Substitutions in a nanobody directed at a Streptomycetaceae carrier domain

The target was a carrier domain-containing protein from Streptomycetaceae, possibly a single domain of it, with the sequence: MSVAFNLLMQILMETFGLPKRNLHPDATFAELEMDSLSLTELSVLIEEHTGLQMSPFRVKITLTEAADLVDDAADEYLDRMAAAEQEQQRVATARARA

The starting nanobody (VHH), numbered sequentially along its chain, was: QLQLQESGPGLVKPSETLSLTCTVSGGSVETLVFGWGWIRQPPGKGLEWIGHILIRRSTKYNPSLENRVTISVDTSKNQFSLKLSSVTAADTAVYYCARELQLGGGEYLIQYRGQGTLVTVSS

Structure prediction before any mutation:
Amino acid sequence: MSVAFNLLMQILMETFGLPKRNLHPDATFAELEMDSLSLTELSVLIEEHTGLQMSPFRVKITLTEAADLVDDAADEYLDRMAAAEQEQQRVATARARA
Amino acid sequence: QLQLQESGPGLVKPSETLSLTCTVSGGSVETLVFGWGWIRQPPGKGLEWIGHILIRRSTKYNPSLENRVTISVDTSKNQFSLKLSSVTAADTAVYYCARELQLGGGEYLIQYRGQGTLVTVSS
């Protein structure tokens, strides 16, 4: 399982007290009896562990889908940081030619 | 809660390879966006960034050192390491391992740092 999935399982077990046997890839947050308040709390905890600001998950998505959204957010973050670095290098080169 | 501890020999002979390990506790070395880096401070001088590894991307090294530096991760031991080859007296420094948040443009924030370990390069 991915790093994101393992993180979700850890938070759900340790903070929300959910039994590990209920935390399978196809389980939805609705099936885990989580509501919008709980999912907002989950998004805050994800941000605390990762630094990623995430919108709260919808109750109808699976744990696999949630993990994919976290992985996608991490890739987007890293891509933005790499793009900002390229832009900074490009600006520095232009200034040197002036 | 997250703790980083450097370990390795404190004395290295010139021309040999400096090898250090950072043990991570209170968290996983497998992260989504944080970098695992090494910095050093030669006696009486400022801090020098050596390089880092981003688990989901690749390594990046200080250009002045990149020919001699390797940073790697051992997820099974929750550790990352530094190898610096062909050392000279100029490599004598306090070495720190760190967890970094990438800010973009080559900038980073050191979130956690070890206590440091002195490595002396001497005959």

Structures and binding outcomes alike came from prediction, and nothing was measured experimentally.

In the first round, Q102→R in the nanobody's CDR3 was predicted to impair binding severely. In the starting design, which served as the parent, Q102 lay against target M81 and hydrogen-bonded through its backbone to target Y77. The arginine variant could not be placed reliably on the target, possibly because a longer, charged side chain suited this largely nonpolar patch poorly.

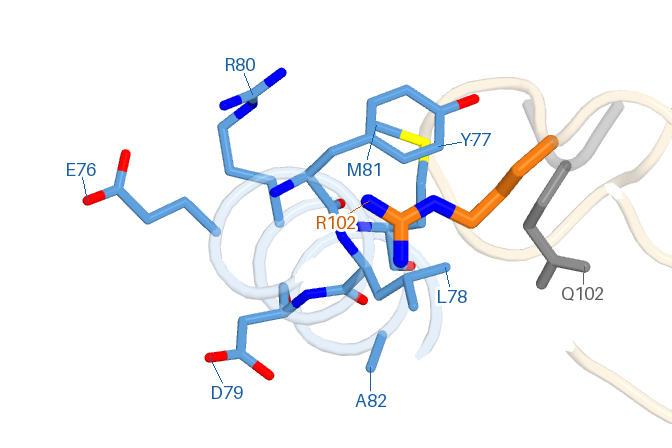
Q102→R overlaid on the parent's pose near target Y77, R80 and M81, with the old side chain in gray, the new one in orange and target residues in blue. Dashes in these pictures mark polar contacts in a single prediction; the discussion ignores those that don't recur across predictions.

Q102→Y, tried next, also had a negative predicted effect, although a smaller one. Tyrosine can pack well against methionine, yet no dependable binding arrangement emerged to replace the glutamine's contacts with target Y77 and M81. Together, these rounds suggested limited room for a large side chain here.

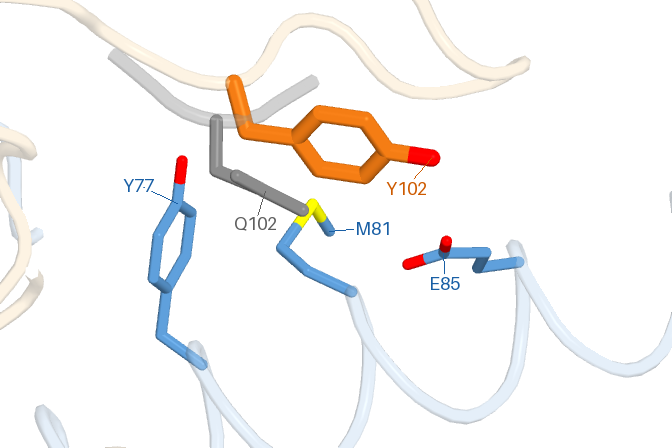
Q102→Y superimposed on the parent's pose, beside target Y77, M81 and E85.

The third round, V33→F in CDR1, was predicted to impair binding greatly. The valine had sat among target L52, A74, Y77 and L78, a hydrophobic surface where a loop meets a helix. With phenylalanine the position of the nanobody became uncertain. Since both side chains are nonpolar, the size or shape of the ring was the likelier problem.

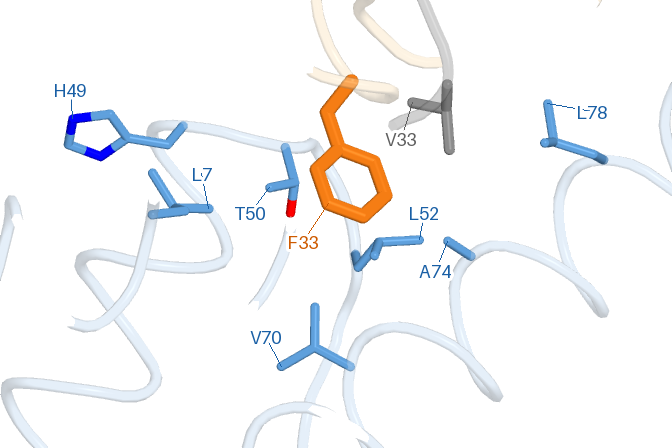
V33→F among target T50, L52, V70, A74 and L78.

G35→Y, also in CDR1, was predicted to improve binding. The glycine had made no lasting contact, and the tyrosine only grazed target L78, but nanobody L54 and R56 in CDR2 now packed against that leucine. The benefit may therefore have been indirect, with the ring supporting the neighbouring loop. This variant became the parent.

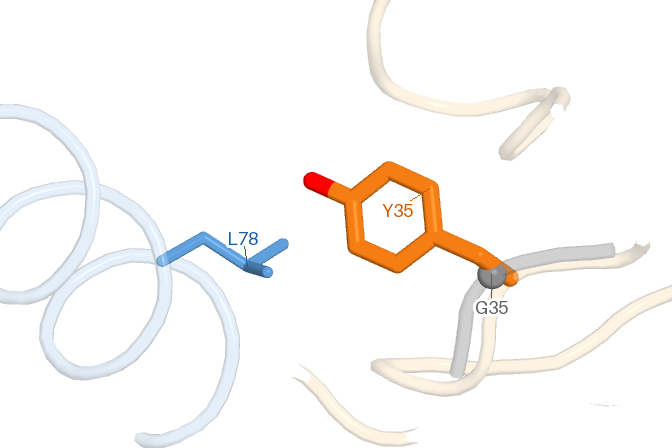
G35→Y next to target L78.

Round five combined L32→Q in CDR1, R56→L in CDR2 and L101→F in CDR3, and the predicted effect was strongly negative. In the parent, L32 rested on target V3, A4, T50 and A74, R56 formed salt bridges with target D71 and D75, and L101 brushed target Y77. The variant gave no trustworthy complex. Putting an amide on a mostly nonpolar surface and removing a complementary charge were both plausible costs, but their shares could not be separated.

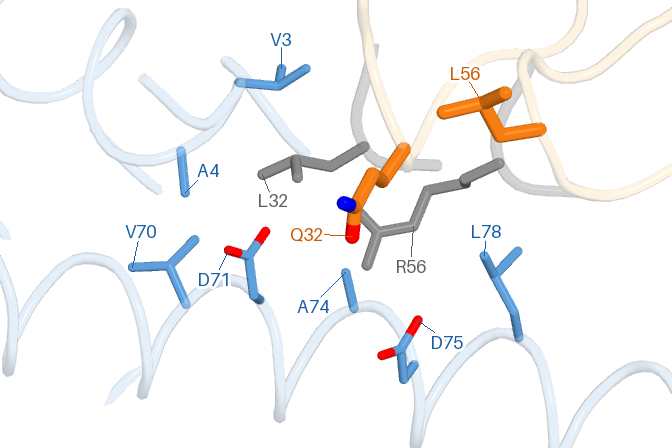
L32→Q and R56→L overlaid on the parent's pose, with target V3, A4, D71, A74 and D75.

With R57→P in CDR2, predicted binding was essentially unchanged. The arginine had paired with target D75 and D79, hydrogen-bonded to the backbone of D75 and leaned on target L78, whereas proline made no persistent contact. Nanobody F34 gained packing against target G51, and nanobody R56 lost its packing against L78. These contacts did not explain why so much could be given up so cheaply. The parent kept its arginine.

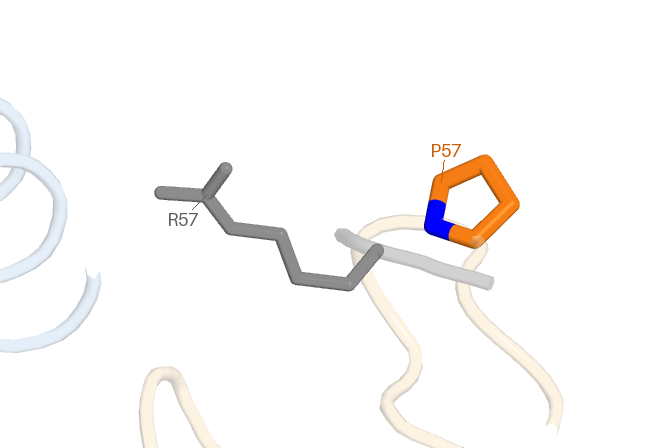
R57→P with the parent laid onto the variant's pose, and no target residue near enough to be drawn.

The seventh round joined V33→I to the CDR3 substitutions L103→R and G104→P, with a positive predicted effect. Isoleucine retained the valine's contacts with target A74, Y77 and L78 and also reached target L52, which valine did not pack against in this parent. P104 settled against target M81, which the glycine had only skimmed, while residue 103 remained at the margin of that methionine. A modestly larger aliphatic group and a stiffer CDR3 could each have helped, but no substitution was tested alone. All three passed into the new parent.

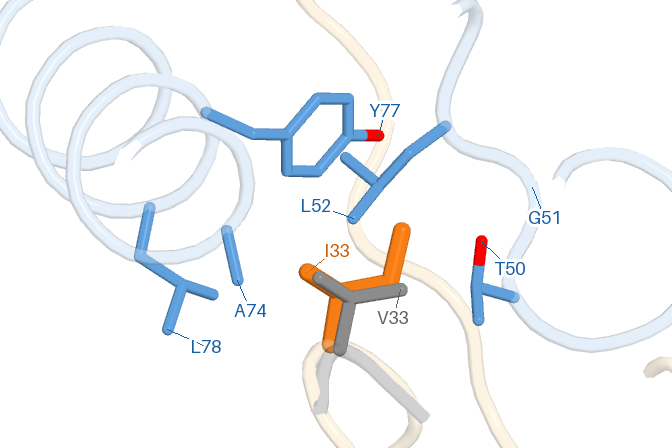
V33→I surrounded by target L52, A74, Y77 and L78.

F34→Y in CDR1, made together with R103→L and E107→T in CDR3, was predicted to impair binding. The tyrosine kept the ring's packing against target T50 and added a hydrogen bond to its backbone. Residue 103 still touched target M81 only lightly, and residue 107 had no stable contact in either form. The contacts thus left the decline unexplained, and an added hydrogen bond was no guarantee of a better prediction.

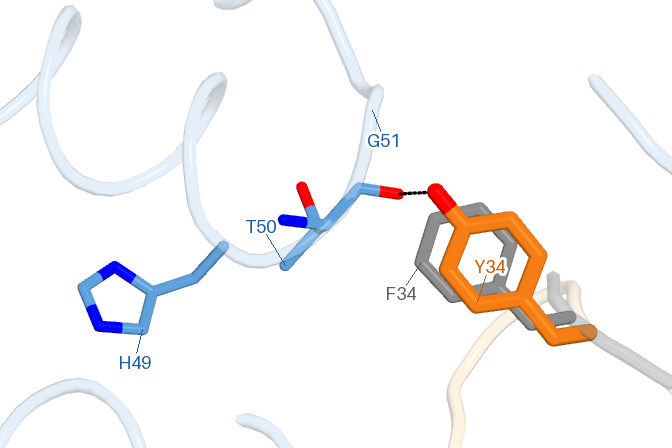
F34→Y beside target H49, T50 and G51.

In round nine, L32→Y alone had a large negative predicted effect. The leucine had fitted between target V3, T50 and A74, which come from separate helical stretches, and the tyrosine variant found no convincing position. That junction probably could not accommodate a long, rigid ring with a polar tip.

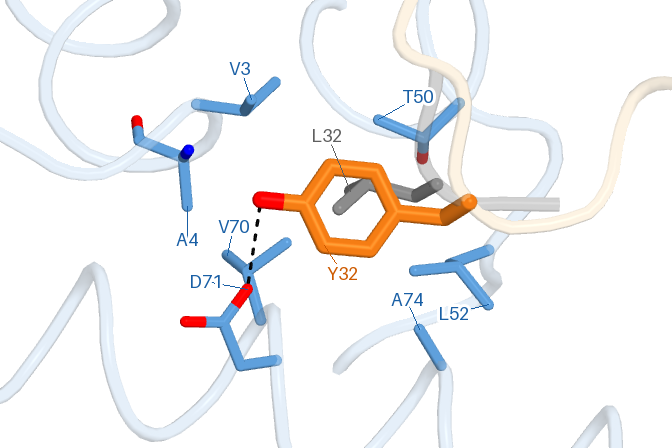
L32→Y with target V3, A4, T50, V70 and A74.

The combination of T31→I and Y35→D in CDR1 with Y108→R in CDR3 was predicted to impair binding sharply. The original residues made only glancing contacts, with target V3, L78 and E85 respectively, yet the variant could not be modelled on the target with confidence. Loss of the tyrosine that had helped in round four may have contributed, although the other substitutions could equally have mattered.

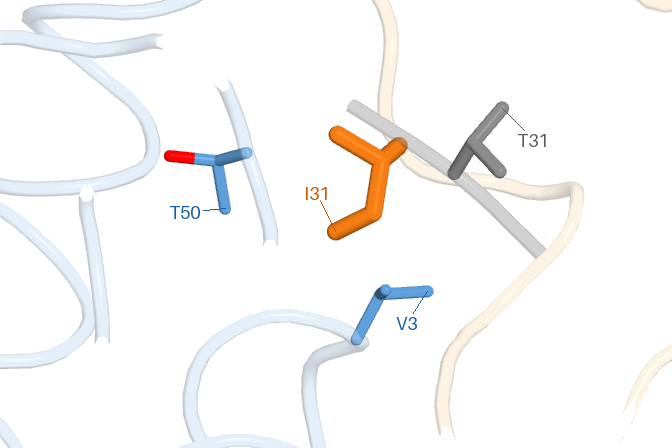
T31→I near target V3 and T50.

Round eleven brought together L32→Y, R56→K and Q102→Y, and the predicted effect was again strongly negative. In the parent, L32 provided nonpolar packing, R56 paired with target D71 and D75, and Q102 engaged target Y77, M81 and E85. No reliable complex was obtained for the variant. Each tyrosine had already been unfavourable by itself, so the result said little about whether lysine could stand in for R56.

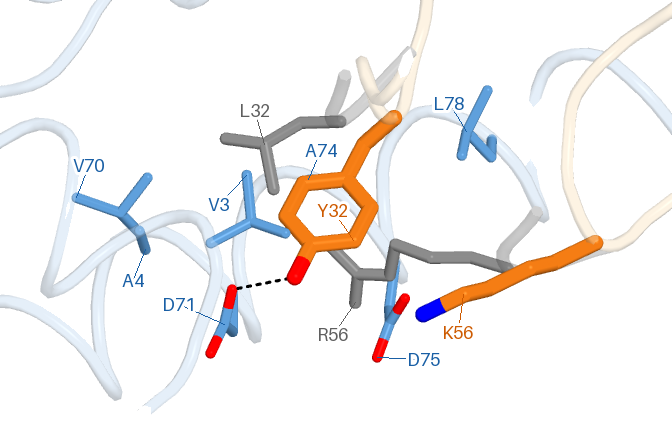
L32→Y and R56→K with target V3, D71, A74, D75 and L78.

T31→S, F34→R and L101→H were jointly predicted to impair binding by a wide margin. Serine lost the threonine's faint contact with target V3. Arginine exchanged the phenylalanine's packing against target T50 for a hydrogen bond to its backbone, and histidine likewise exchanged the leucine's packing against target Y77 for a hydrogen bond. Polar groups must shed water to make such bonds, so these may have been poor compensation for the nonpolar contact lost.

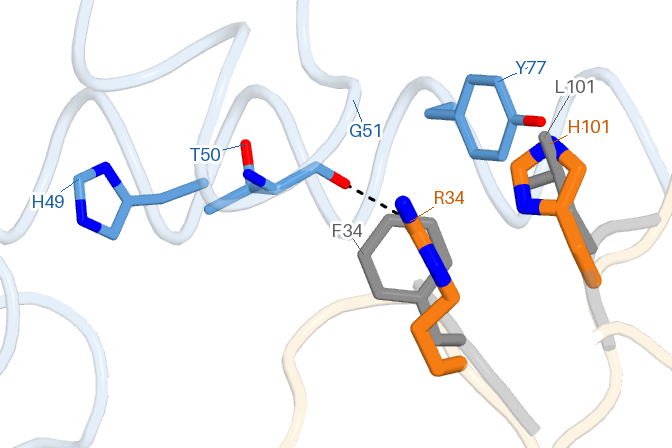
F34→R and L101→H with target H49, T50, G51 and Y77.

Taken alone in round thirteen, L101→F had a negative predicted effect. Phenylalanine lay against target Y77 as leucine had, while nanobody Y35 gained packing against target L78 and nanobody R56 gained a hydrogen bond to the backbone of target D71. Nothing in these contacts accounted for the decline, and leucine was retained.

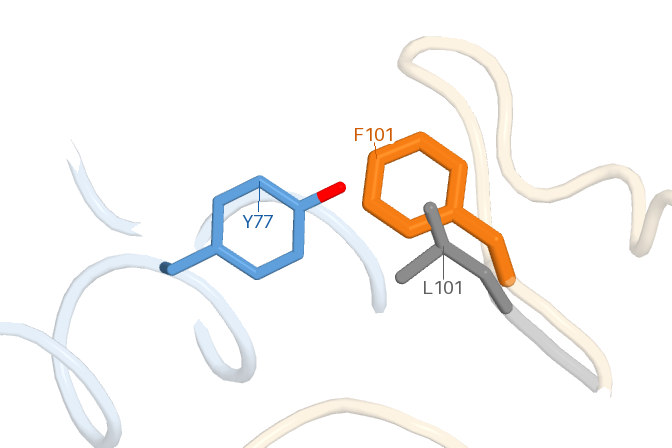
L101→F beside target Y77.

G105→D in CDR3 was neutral for predicted binding. The glycine's marginal contact with target Q88 became a hydrogen bond from the aspartate's backbone. The carboxylate itself acquired no partner, which may be why the change mattered so little, and it was not carried forward.

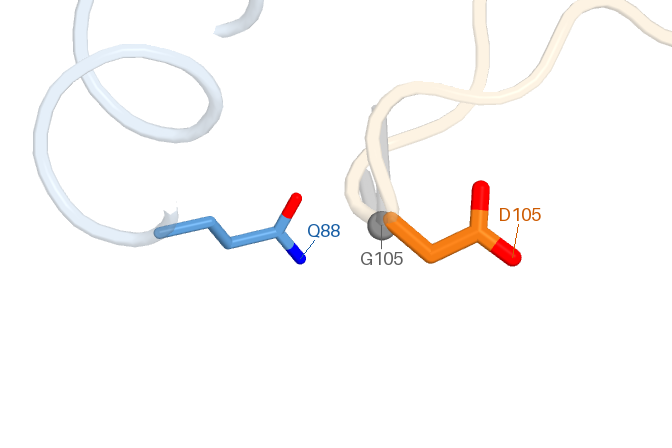
G105→D next to target Q88.

Round fifteen made E30→D and F34→Y in CDR1 and L54→N in CDR2, which together were predicted to impair binding severely. The parent's residues had rested against target V3, T50 and L78, respectively, and the variant had no well-defined placement. Shortening residue 30 or setting a polar amide against the target leucine could have weakened the packing. F34→Y had now appeared in two unfavourable combinations, but neither isolated its effect.

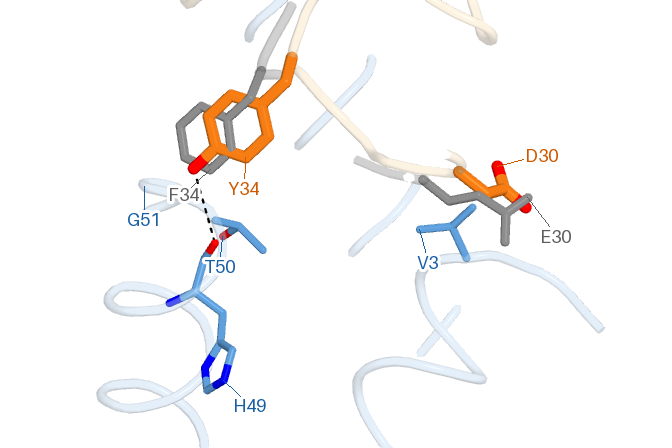
F34→Y and E30→D with target V3, H49, T50 and G51.

For Q102→P, the predicted effect was positive. Proline preserved both the backbone hydrogen bond to target Y77 and the packing against target M81. The glutamine's hydrogen bond to target E85 disappeared, but nanobody Y108 now bonded to and lay against that glutamate, while nanobody E30 ceased to pack against target V3. Given the results with arginine and tyrosine, this position seemed to suit a compact residue, perhaps especially one that restrains the loop. The proline variant became the parent.

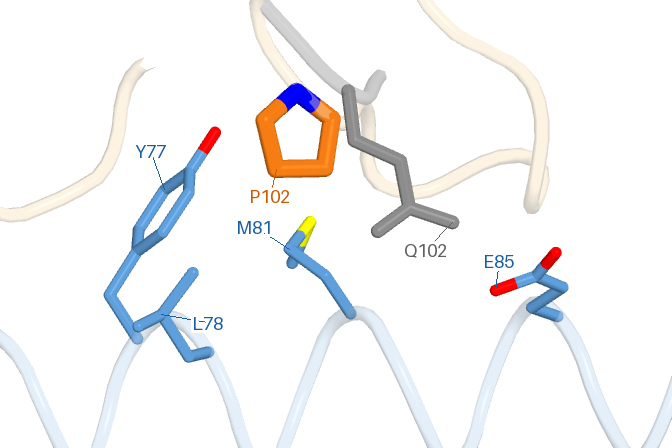
Q102→P with target Y77, L78, M81 and E85.

R56→Y, accompanied by G105→Q and G106→L in CDR3, was predicted to impair binding. Residue 56 gave up its salt bridge with target D75 and met target V3 instead. Q105 formed a main-chain hydrogen bond with the backbone of target M81, L106 packed against target A82 and E85, and nanobody E30 and L32 gained packing against target V3 and A4. However, nanobody L54 lost its packing against target L78, and nanobody R57 lost its bond to the target D75 backbone and its salt bridge with D79. The loosening of CDR2 apparently outweighed the gains elsewhere.

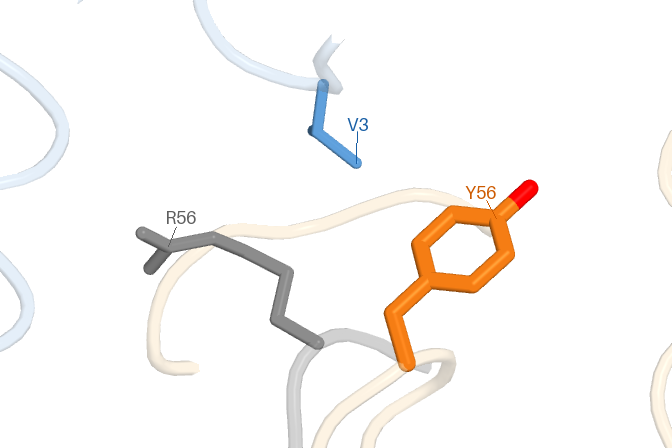
R56→Y near target V3, with the parent laid onto the variant's pose.

In round eighteen, R57→K had a negative predicted effect. Lysine kept the salt bridge with target D75 and the contact with target L78, but lacked the arginine's links to target D79 and the D75 backbone. The nanobody also shifted, so that its P102 packed against target Y77 and its Y108 no longer packed against target E85. Because proline at position 57 had been tolerated in an earlier parent, the missing arginine contacts were not a sufficient explanation, and the shift or the changed background may have mattered.

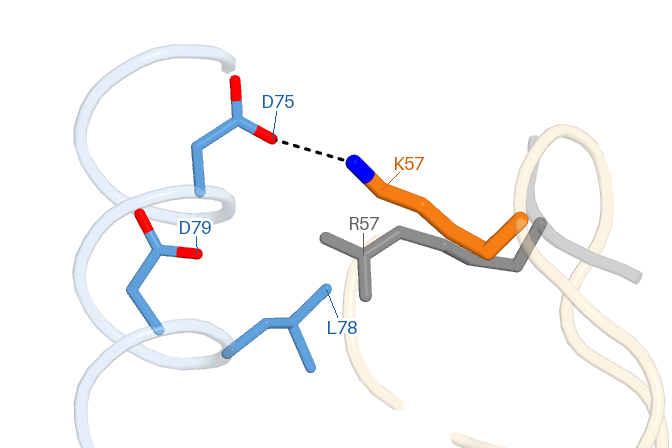
R57→K beside target D75, L78 and D79.

The best design overall was that of round sixteen, which carried V33→I, G35→Y, Q102→P, L103→R and G104→P and was predicted to bind far better than the start, in a confidently modelled complex. Its sequence was: QLQLQESGPGLVKPSETLSLTCTVSGGSVETLIFYWGWIRQPPGKGLEWIGHILIRRSTKYNPSLENRVTISVDTSKNQFSLKLSSVTAADTAVYYCARELPRPGGEYLIQYRGQGTLVTVSS

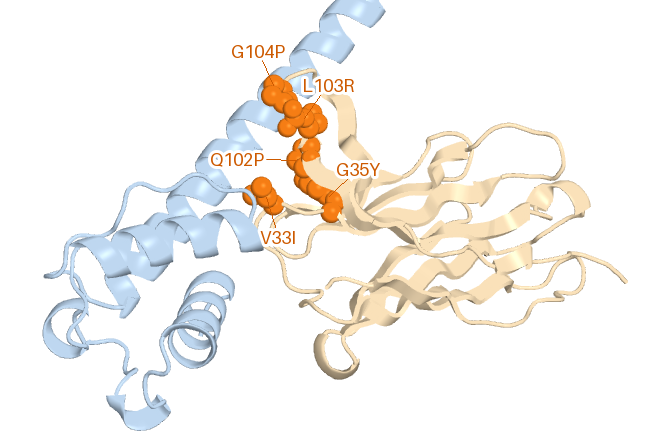
The whole final complex, with the target in pale blue, the nanobody in pale orange and the side chains that differ from the start as orange spheres.

Taken together, the predictions favoured a binder that covered the target's nonpolar surface with closely fitting side chains. In CDR1 this meant medium-sized aliphatic residues, with L32 between target V3, T50 and A74 and I33 against target G51, L52, A74, Y77 and L78. Nanobody F34, L54 and L101 extended the hydrophobic cover to target T50, L78 and Y77, respectively, and tyrosine was preferred to glycine at position 35, probably as a support. Beside target M81, the favoured CDR3 had compact prolines at 102 and 104, although only the former was tested alone.

Around this core, the favoured design met the target's acidic residues with basic or hydrogen-bonding side chains: nanobody R56 and R57 at D75, R57 at D79, and K60 and Y108 at E85. The need for each charge was less certain, since position 57 tolerated proline but not lysine, in different parents. The predictions argued against tyrosine at nanobody position 32, phenylalanine at 33 or 101, arginine or tyrosine at 102, and combinations that replaced hydrophobic packing with polar groups, even where those groups formed new hydrogen bonds.